A phenylalanine at the end of a short helix was the landmark of this site on Protein FMP52, a mitochondrial protein from Lachancea, and the binder facing it was a helical miniprotein of 86 residues. All structures and outcomes here came from a structure prediction model, so real binding may differ.

Target sequence, possibly one domain of the protein: MSSRALIIGATGLCGSAFVKYVAKDPSFTEIATISRKALNGNYDGKVRSLILEDSSNWSAAVPENYDILFSGLATTRGEAGKENFYKVDHDMNLQLARSAKEKGYSTYVVVSSTGADENSMFYYMKTKGELERDILALGFERTIILRPGPLLGERTKSKGLLNGLSSKIGSIVYRTKLQSVFGCPVYGDEVAKVGVKLALDTSDTAKIKIVESAEILRLAGV

Starting binder: SDDDDSEEDDEIAKELSEFLKDLFPEMDQFILFLKRLKKFIDDNVDSPDEKEYLKNFIRKLAKEMKKYYPEEDREILLKEAEKILN

Co-folded model of the target and the binder:
Amino acid sequence: MSSRALIIGATGLCGSAFVKYVAKDPSFTEIATISRKALNGNYDGKVRSLILEDSSNWSAAVPENYDILFSGLATTRGEAGKENFYKVDHDMNLQLARSAKEKGYSTYVVVSSTGADENSMFYYMKTKGELERDILALGFERTIILRPGPLLGERTKSKGLLNGLSSKIGSIVYRTKLQSVFGCPVYGDEVAKVGVKLALDTSDTAKIKIVESAEILRLAGV
Amino acid sequence: SDDDDSEEDDEIAKELSEFLKDLFPEMDQFILFLKRLKKFIDDNVDSPDEKEYLKNFIRKLAKEMKKYYPEEDREILLKEAEKILN
């Protein structure tokens, strides 16, 4: 009935949405985050925010006696470079998940990507596929892998107002058969809403749940 | 004229690329989009002339998109786009 949640990647698009939806839900009695920077919201003291600029310290800081790890931890190749992208998206996610598993967490919810495939010839999709393989090997009681398509966020919303063509295309893509051509784009809020809903679903006995972007949209009520 | 149409296509490709760079921040995502778009064209466009026009537009789009991705990936992007279109 009561759950205690740790959220990593809590300042990113999906991670900040996880914090919002976890903080709103009365099922969560203790909520912690680990991030390099302060959170963008005020949660009336419901969220214990641990700010650690040196990410090498994060594994030890994973709190004991928690139940669920939500991970929105990710970067891009353009911002981080190839090596640092792998270190964040694969190595840090795995390291923190392993620490959580060793500390008795039962459930791991992670944001992967559409197209994740450890055999991919493309580095991004291969990295995501290797992450999925390696976290599944950790053997949490429940592992929920969310594979969103392109993420819609503040960046795409703002440009919609400044670019009439882009705004119209975005609206058409979101609600039409062209949605699948564009990879079923989703908002971070939709990803987080579904991730929290599935993590709290006590009627589901499946140990592994992999959720594709179209299913994320359906479960979010879109 | 043909010159005016080509200039309009260049500007449209540029504007579309500015939207798509935010939607597909990773090159891999754009490549998957191209695969899906090619399949959509094959399934829904009957005219060979229209297909060829759309393929050429996609080539322009890929050339505009490459600048948004790491330099090491740019030749890969254009090569994969040609594989998809052929």

That phenylalanine, Phe182, formed a hydrophobic patch with the target's Val181, Leu178 and Pro150. The binder covered it with Leu20 and Leu23 from helix 1, Phe24 from the following loop, and Phe33, Arg36, Leu37 and Phe40 from helix 2. A second patch, made of the target's Phe122, Tyr124 and Met125, met the start of helix 2 and Glu80 in helix 4. Each step changed the current lead and was compared with it.

Step 1: Arg36 to Gln

Changing the binder's Arg36 to Gln ranked lower. The arginine had rested against the target's Val181 from helix 2, whereas the glutamine variant could not be placed reliably on the target. Glutamine is shorter and uncharged, so the position may have needed arginine's reach or its charged tip.

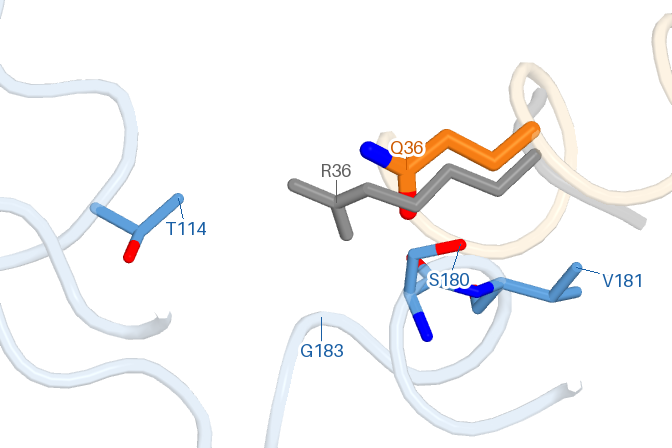
Arg36 (gray, the old side chain) to Gln (orange, the new one), with the target's Ser180, Val181 and Gly183 in blue. Dashes in these pictures mark polar contacts in a single prediction; a bond that most other predictions lack is treated as absent in the text.

Step 2: Phe40 to Tyr

With the binder's Phe40 changed to Tyr, the design ranked higher and became the current lead. Both rings lay against the target's Leu178 and Val181, while the binder's Leu23 lost touch with Phe182. Tyrosine kept the aromatic surface and added a hydroxyl that might suit a partly exposed position, though no new contact explained the gain.

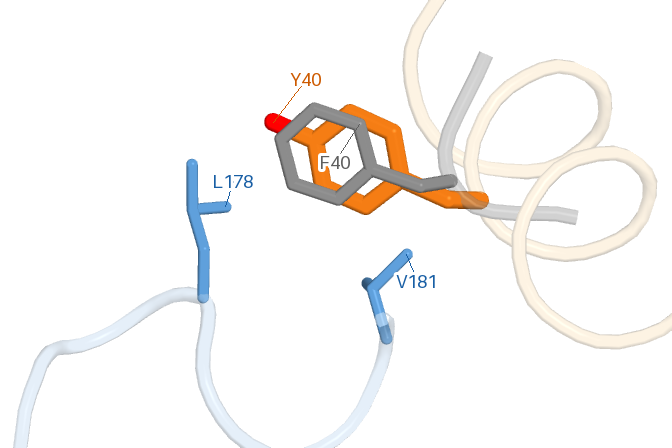
Phe40 to Tyr, beside the target's Leu178 and Val181.

Step 3: Arg36 to Thr

The binder's Arg36 to Thr ranked far lower. Threonine still touched the target's Val181, but the binder's Tyr40 lost Leu178, its Phe19 traded Ile169 for Leu161, and its Leu20 picked up Phe182. Touching Val181 was evidently not enough. As with glutamine, the missing length and charge were plausible causes, and threonine's branched side chain also suits helices poorly.

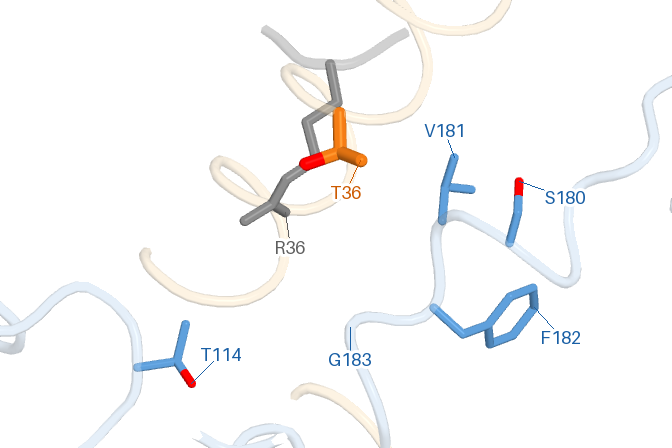
Arg36 to Thr, near the target's Ser180, Val181, Phe182 and Gly183.

Step 4: Tyr40 to Met

Replacing the binder's Tyr40 with Met gave a lower-ranking design. Methionine kept the target's Val181 but exchanged Leu178 for Val173. In the binder's helix 1, Phe19 moved from Ile169 to Leu161, and Leu20 and Leu23 met Phe182. A flexible chain seemed a poor substitute for a flat ring across Leu178 and Val181, even though it was hydrophobic.

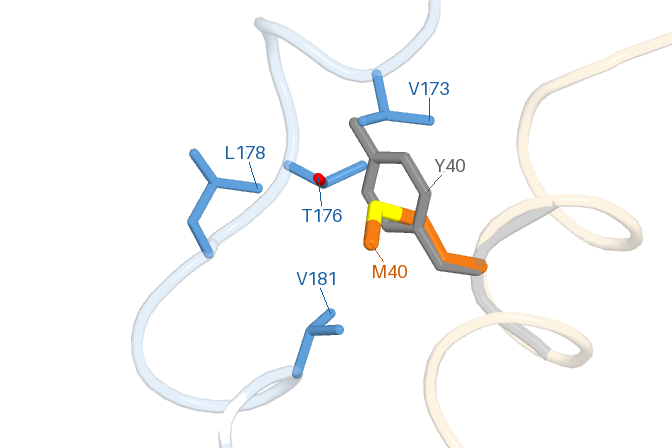
Tyr40 to Met, with the old binder laid onto the new pose, near the target's Val173, Leu178 and Val181.

Step 5: Leu32 to Lys and Leu37 to Met

Together, Leu32 to Lys and Leu37 to Met in the binder's helix 2 ranked far lower. The leucines had covered the target's Met125 and Val181 respectively, and without them the model found no dependable binding arrangement. A charge beside Met125 could have been costly, as could a more flexible chain on Val181, but the two effects could not be separated.

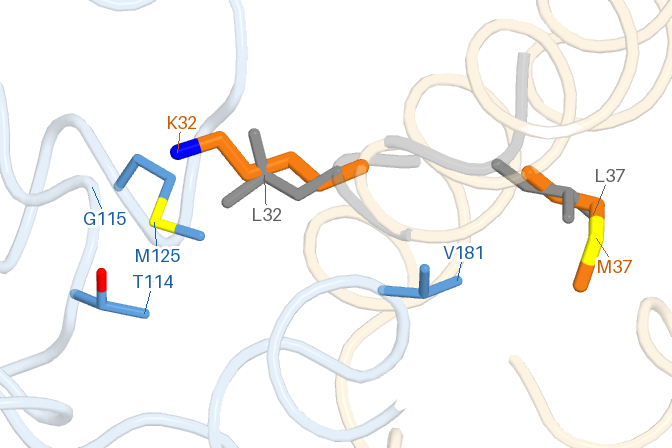
Leu32 to Lys and Leu37 to Met, with the target's Met125 and Val181.

Step 6: Lys35 to Gly

The ranking stayed about the same when the binder's Lys35 was changed to Gly, and the current lead was kept. Neither residue made a consistent contact with the target. Glycine usually destabilizes a helix, yet no clear penalty appeared at this spot in helix 2.

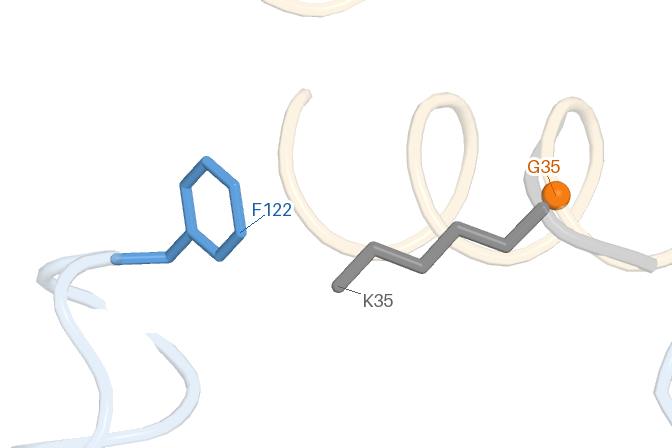
Lys35 to Gly, with the target's Phe122.

Step 7: Tyr40 to Ala and Asp73 to Glu

A binder carrying both Tyr40 to Ala and Asp73 to Glu ranked lower. In helix 4, Glu73 preserved the salt bridge to the target's Arg77. Ala40, however, gave up Leu178 and Val181 and only grazed Ile172 and Thr176.

Other contacts shifted too: the binder's Leu37 left Val181 for Ile169, Phe19 lost Ile169, Ile41 met Ile172, and Leu23 regained Phe182. Losing the ring was a plausible cause, in line with step 4, although the pairing left that unproven.

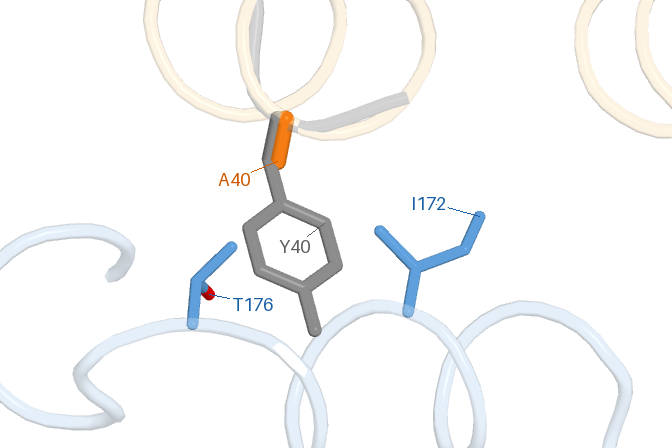
Tyr40 to Ala, with the old binder laid onto the new pose, near the target's Ile172 and Thr176.

Step 8: Leu37 to Phe

Swapping the binder's Leu37 for Phe ranked lower. The ring sat against the target's Val181 just as leucine had, and the binder's Leu20 gained a contact with Phe182. The contacts did not explain the drop, though a bulkier residue may have fitted less comfortably between the binder's Phe33 and Tyr40.

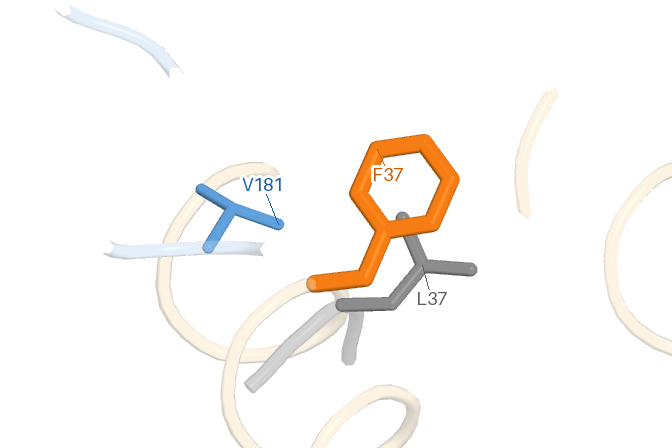
Leu37 to Phe, against the target's Val181.

Step 9: Leu23 to Asp and Arg36 to Glu

The combination of Leu23 to Asp and Arg36 to Glu left the binder ranking far lower. Leu23 had touched the target's Pro150 and Arg36 its Val181, but the variant's position on the target was uncertain. Both changes brought negative charge to a hydrophobic surface, where shedding water would be costly. Arg36 had already proved sensitive alone, so the share due to Asp23 was unknown.

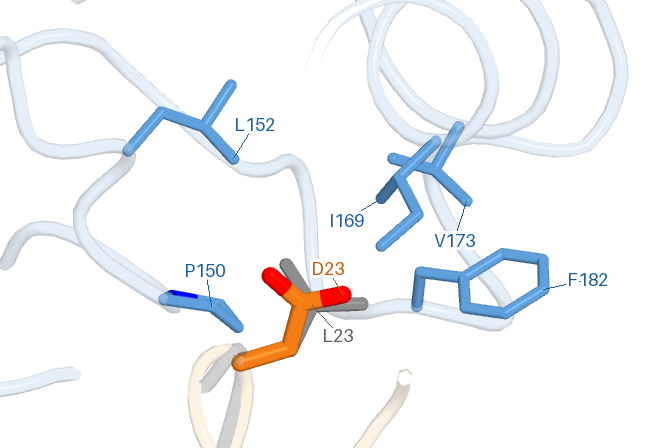
Leu23 to Asp, with the variant laid onto the earlier design's pose, near the target's Pro150, Leu152 and Phe182.

Step 10: Glu80 to Lys

On its own, the binder's Glu80 to Lys ranked far lower. Glutamate had leaned on the target's Phe122 from helix 4, and with lysine the model no longer settled on a convincing complex. No salt bridge to the target had been lost, so the contacts left the size of the drop unexplained. The charge reversal might have disturbed the binder itself, which had several lysines and arginines nearby.

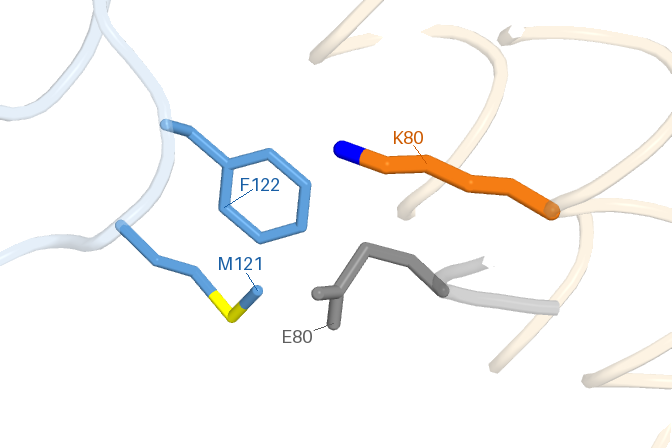
Glu80 to Lys, beside the target's Met121 and Phe122.

Step 11: Glu72 to Trp

Putting Trp in place of the binder's Glu72 lowered the ranking. Glutamate had formed a salt bridge from helix 4 to the target's Arg77, while tryptophan merely brushed Arg77 and Lys82. A large, uncharged ring probably suited this positively charged edge less well than an acid did.

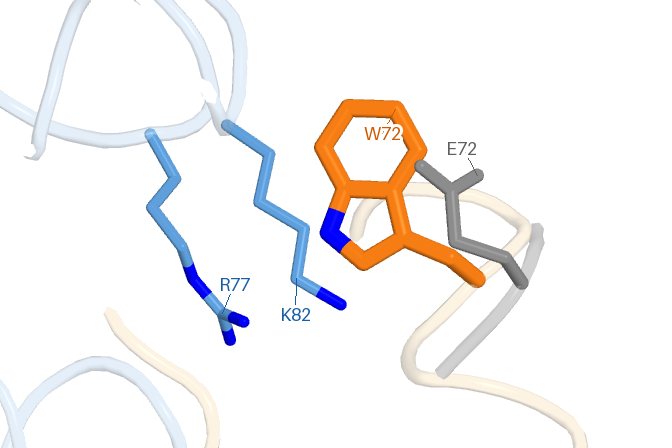
Glu72 to Trp, near the target's Arg77 and Lys82.

Step 12: Glu50 to Leu and Tyr53 to Lys

Glu50 to Leu and Tyr53 to Lys, both in the binder's helix 3, ranked higher, and the pair was carried forward. Neither position engaged the target consistently before or after, so the contacts offered no explanation. Leucine and lysine both favor helices, and the pair made the binder less negative. An indirect effect was therefore possible, but neither change could be credited alone.

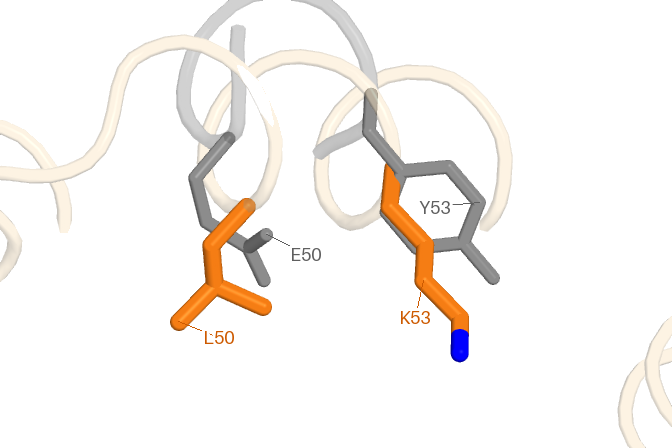
Glu50 to Leu and Tyr53 to Lys, with no target residue close enough to be drawn.

Step 13: Phe24 to Tyr

The design ranked higher with the binder's Phe24 changed to Tyr, making this the current lead. From the loop after helix 1, phenylalanine had nestled against the target's Pro150 and Phe182. Tyrosine stayed on Pro150 and replaced the Phe182 packing with a hydrogen bond to that residue's backbone, presumably through its hydroxyl.

The binder's Arg36 also gained hydrogen bonds to the backbone of Ser180 and Val181, and its Asp22 came against Arg155. Backbone carbonyls at a helix end often lack partners, which could explain why donors suited this spot. It also suggested why shorter residues had struggled at position 36.

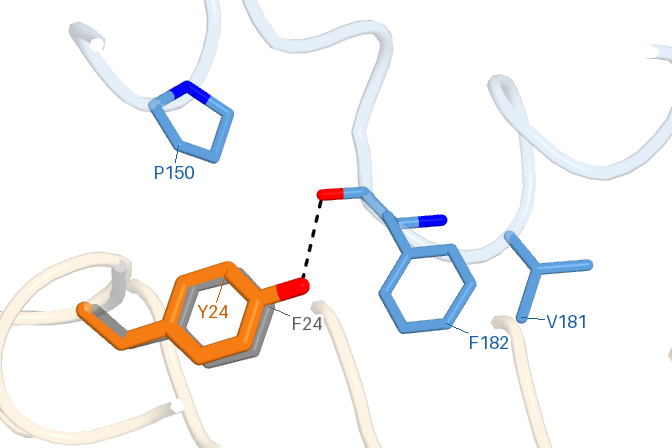
Phe24 to Tyr, with the target's Pro150, Val181 and Phe182.

Step 14: Pro25 to Leu

Changing the binder's Pro25 to Leu ranked lower. Proline had made no lasting target contact, while leucine lightly touched the target's Arg155, and the binder's Glu26 picked up Thr76. These additions may have been outweighed by the loss of proline's rigidity in the loop carrying Tyr24.

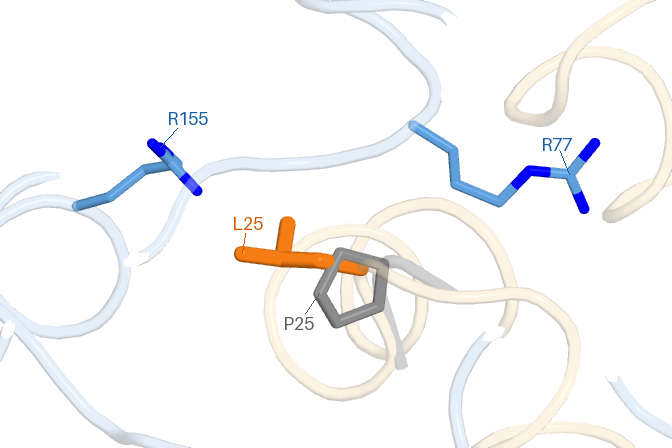
Pro25 to Leu, near the target's Arg77 and Arg155.

Step 15: Lys79 to Arg

The binder's Lys79 to Arg ranked about level with the current lead and was not kept. Neither side chain held a contact with the target from this position in helix 4. The swap preserved the positive charge, which probably left its surroundings much as they were.

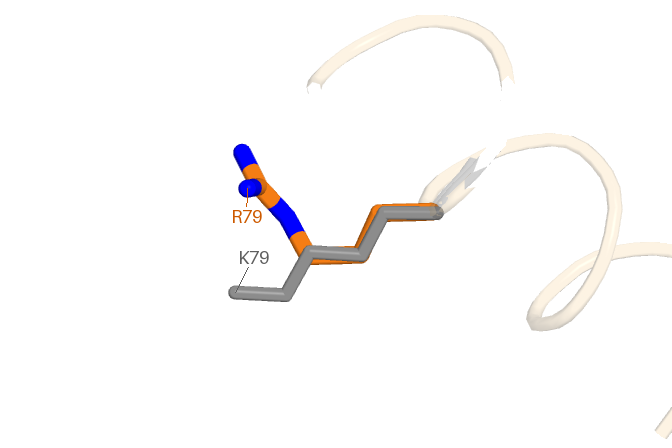
Lys79 to Arg, with no target residue close enough to be drawn.

Step 16: Ile12 to Leu

Turning the binder's Ile12 into Leu left the ranking essentially unchanged, so isoleucine stayed. From helix 1, isoleucine had only skimmed the target's Leu165, whereas leucine made fuller contact. The extra hydrophobic contact at this margin apparently counted for little.

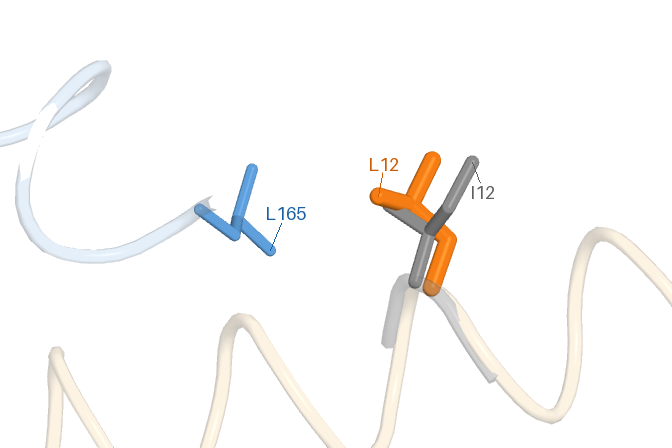
Ile12 to Leu, beside the target's Leu165.

Step 17: Glu72 to Met

With Met replacing the binder's Glu72, the design ranked lower. In the current lead the glutamate no longer had a persistent target contact, and methionine only grazed the target's Arg77. Elsewhere, the binder's Phe19 lost Gly170, Asp22 lost Arg155, and Arg36 lost a hydrogen bond to the Phe182 backbone. Since tryptophan had also ranked lower, the negative charge may have helped near Arg77 and Lys82 even without a fixed salt bridge.

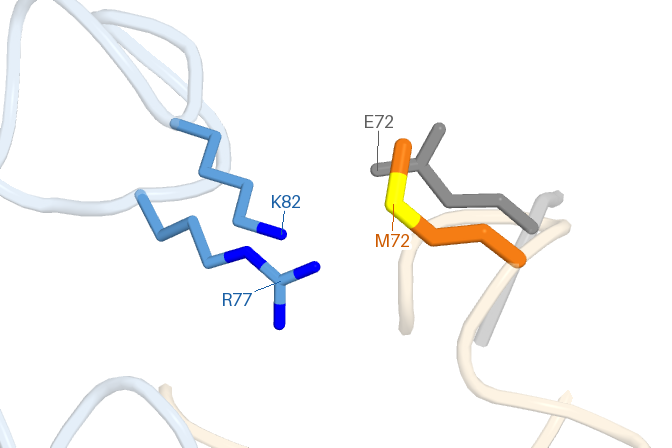
Glu72 to Met, near the target's Arg77 and Lys82.

The best design and what the predictions favored

The best design came from step 13 and carried Phe24 to Tyr, Phe40 to Tyr, Glu50 to Leu and Tyr53 to Lys. It ranked far higher than the start, with a confidently predicted interface.

Final binder: SDDDDSEEDDEIAKELSEFLKDLYPEMDQFILFLKRLKKYIDDNVDSPDLKEKLKNFIRKLAKEMKKYYPEEDREILLKEAEKILN

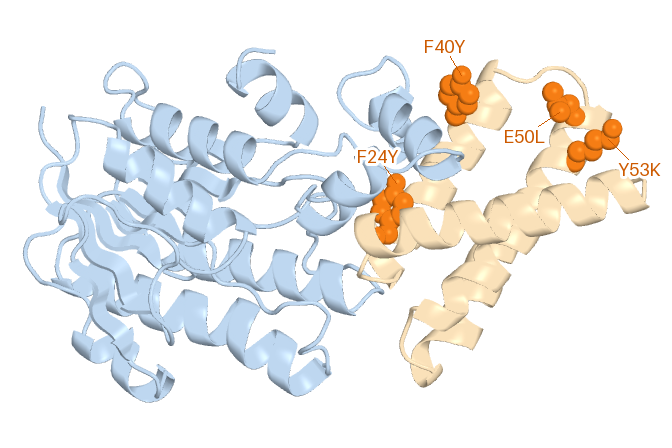
The whole final complex, with the target pale blue, the binder pale orange and the side chains that differ from the start as orange spheres.

The predictions favored a binder that covered the target's Val181 and Phe182 with hydrophobic side chains while offering hydrogen bonds to their backbone. Binder positions 24 and 36 did best with tyrosine and arginine as donors. Position 40 preferred an aromatic ring across Leu178 and Val181, especially tyrosine, and position 37 preferred leucine to phenylalanine.

Around that center, the binder's Leu16, Phe19, Leu23 and Phe33 supplied further hydrophobic cover, and Asp22 paired with the target's Lys159. At the second patch, the binder's Asp28 hydrogen-bonded to the backbone of Tyr124 and Met125, while Ile31 and Leu32 covered Phe122 and Met125. None of these binder residues was changed alone, so their support came mainly from the modelled structure.

The predictions also favored keeping the binder's Pro25, Glu72 and Glu80. They argued against shortening Arg36, removing the ring at position 40, putting hydrophobic residues at 72 or reversing the charge at 80. From paired changes only, they also cautioned against charges in place of Leu23 or Leu32.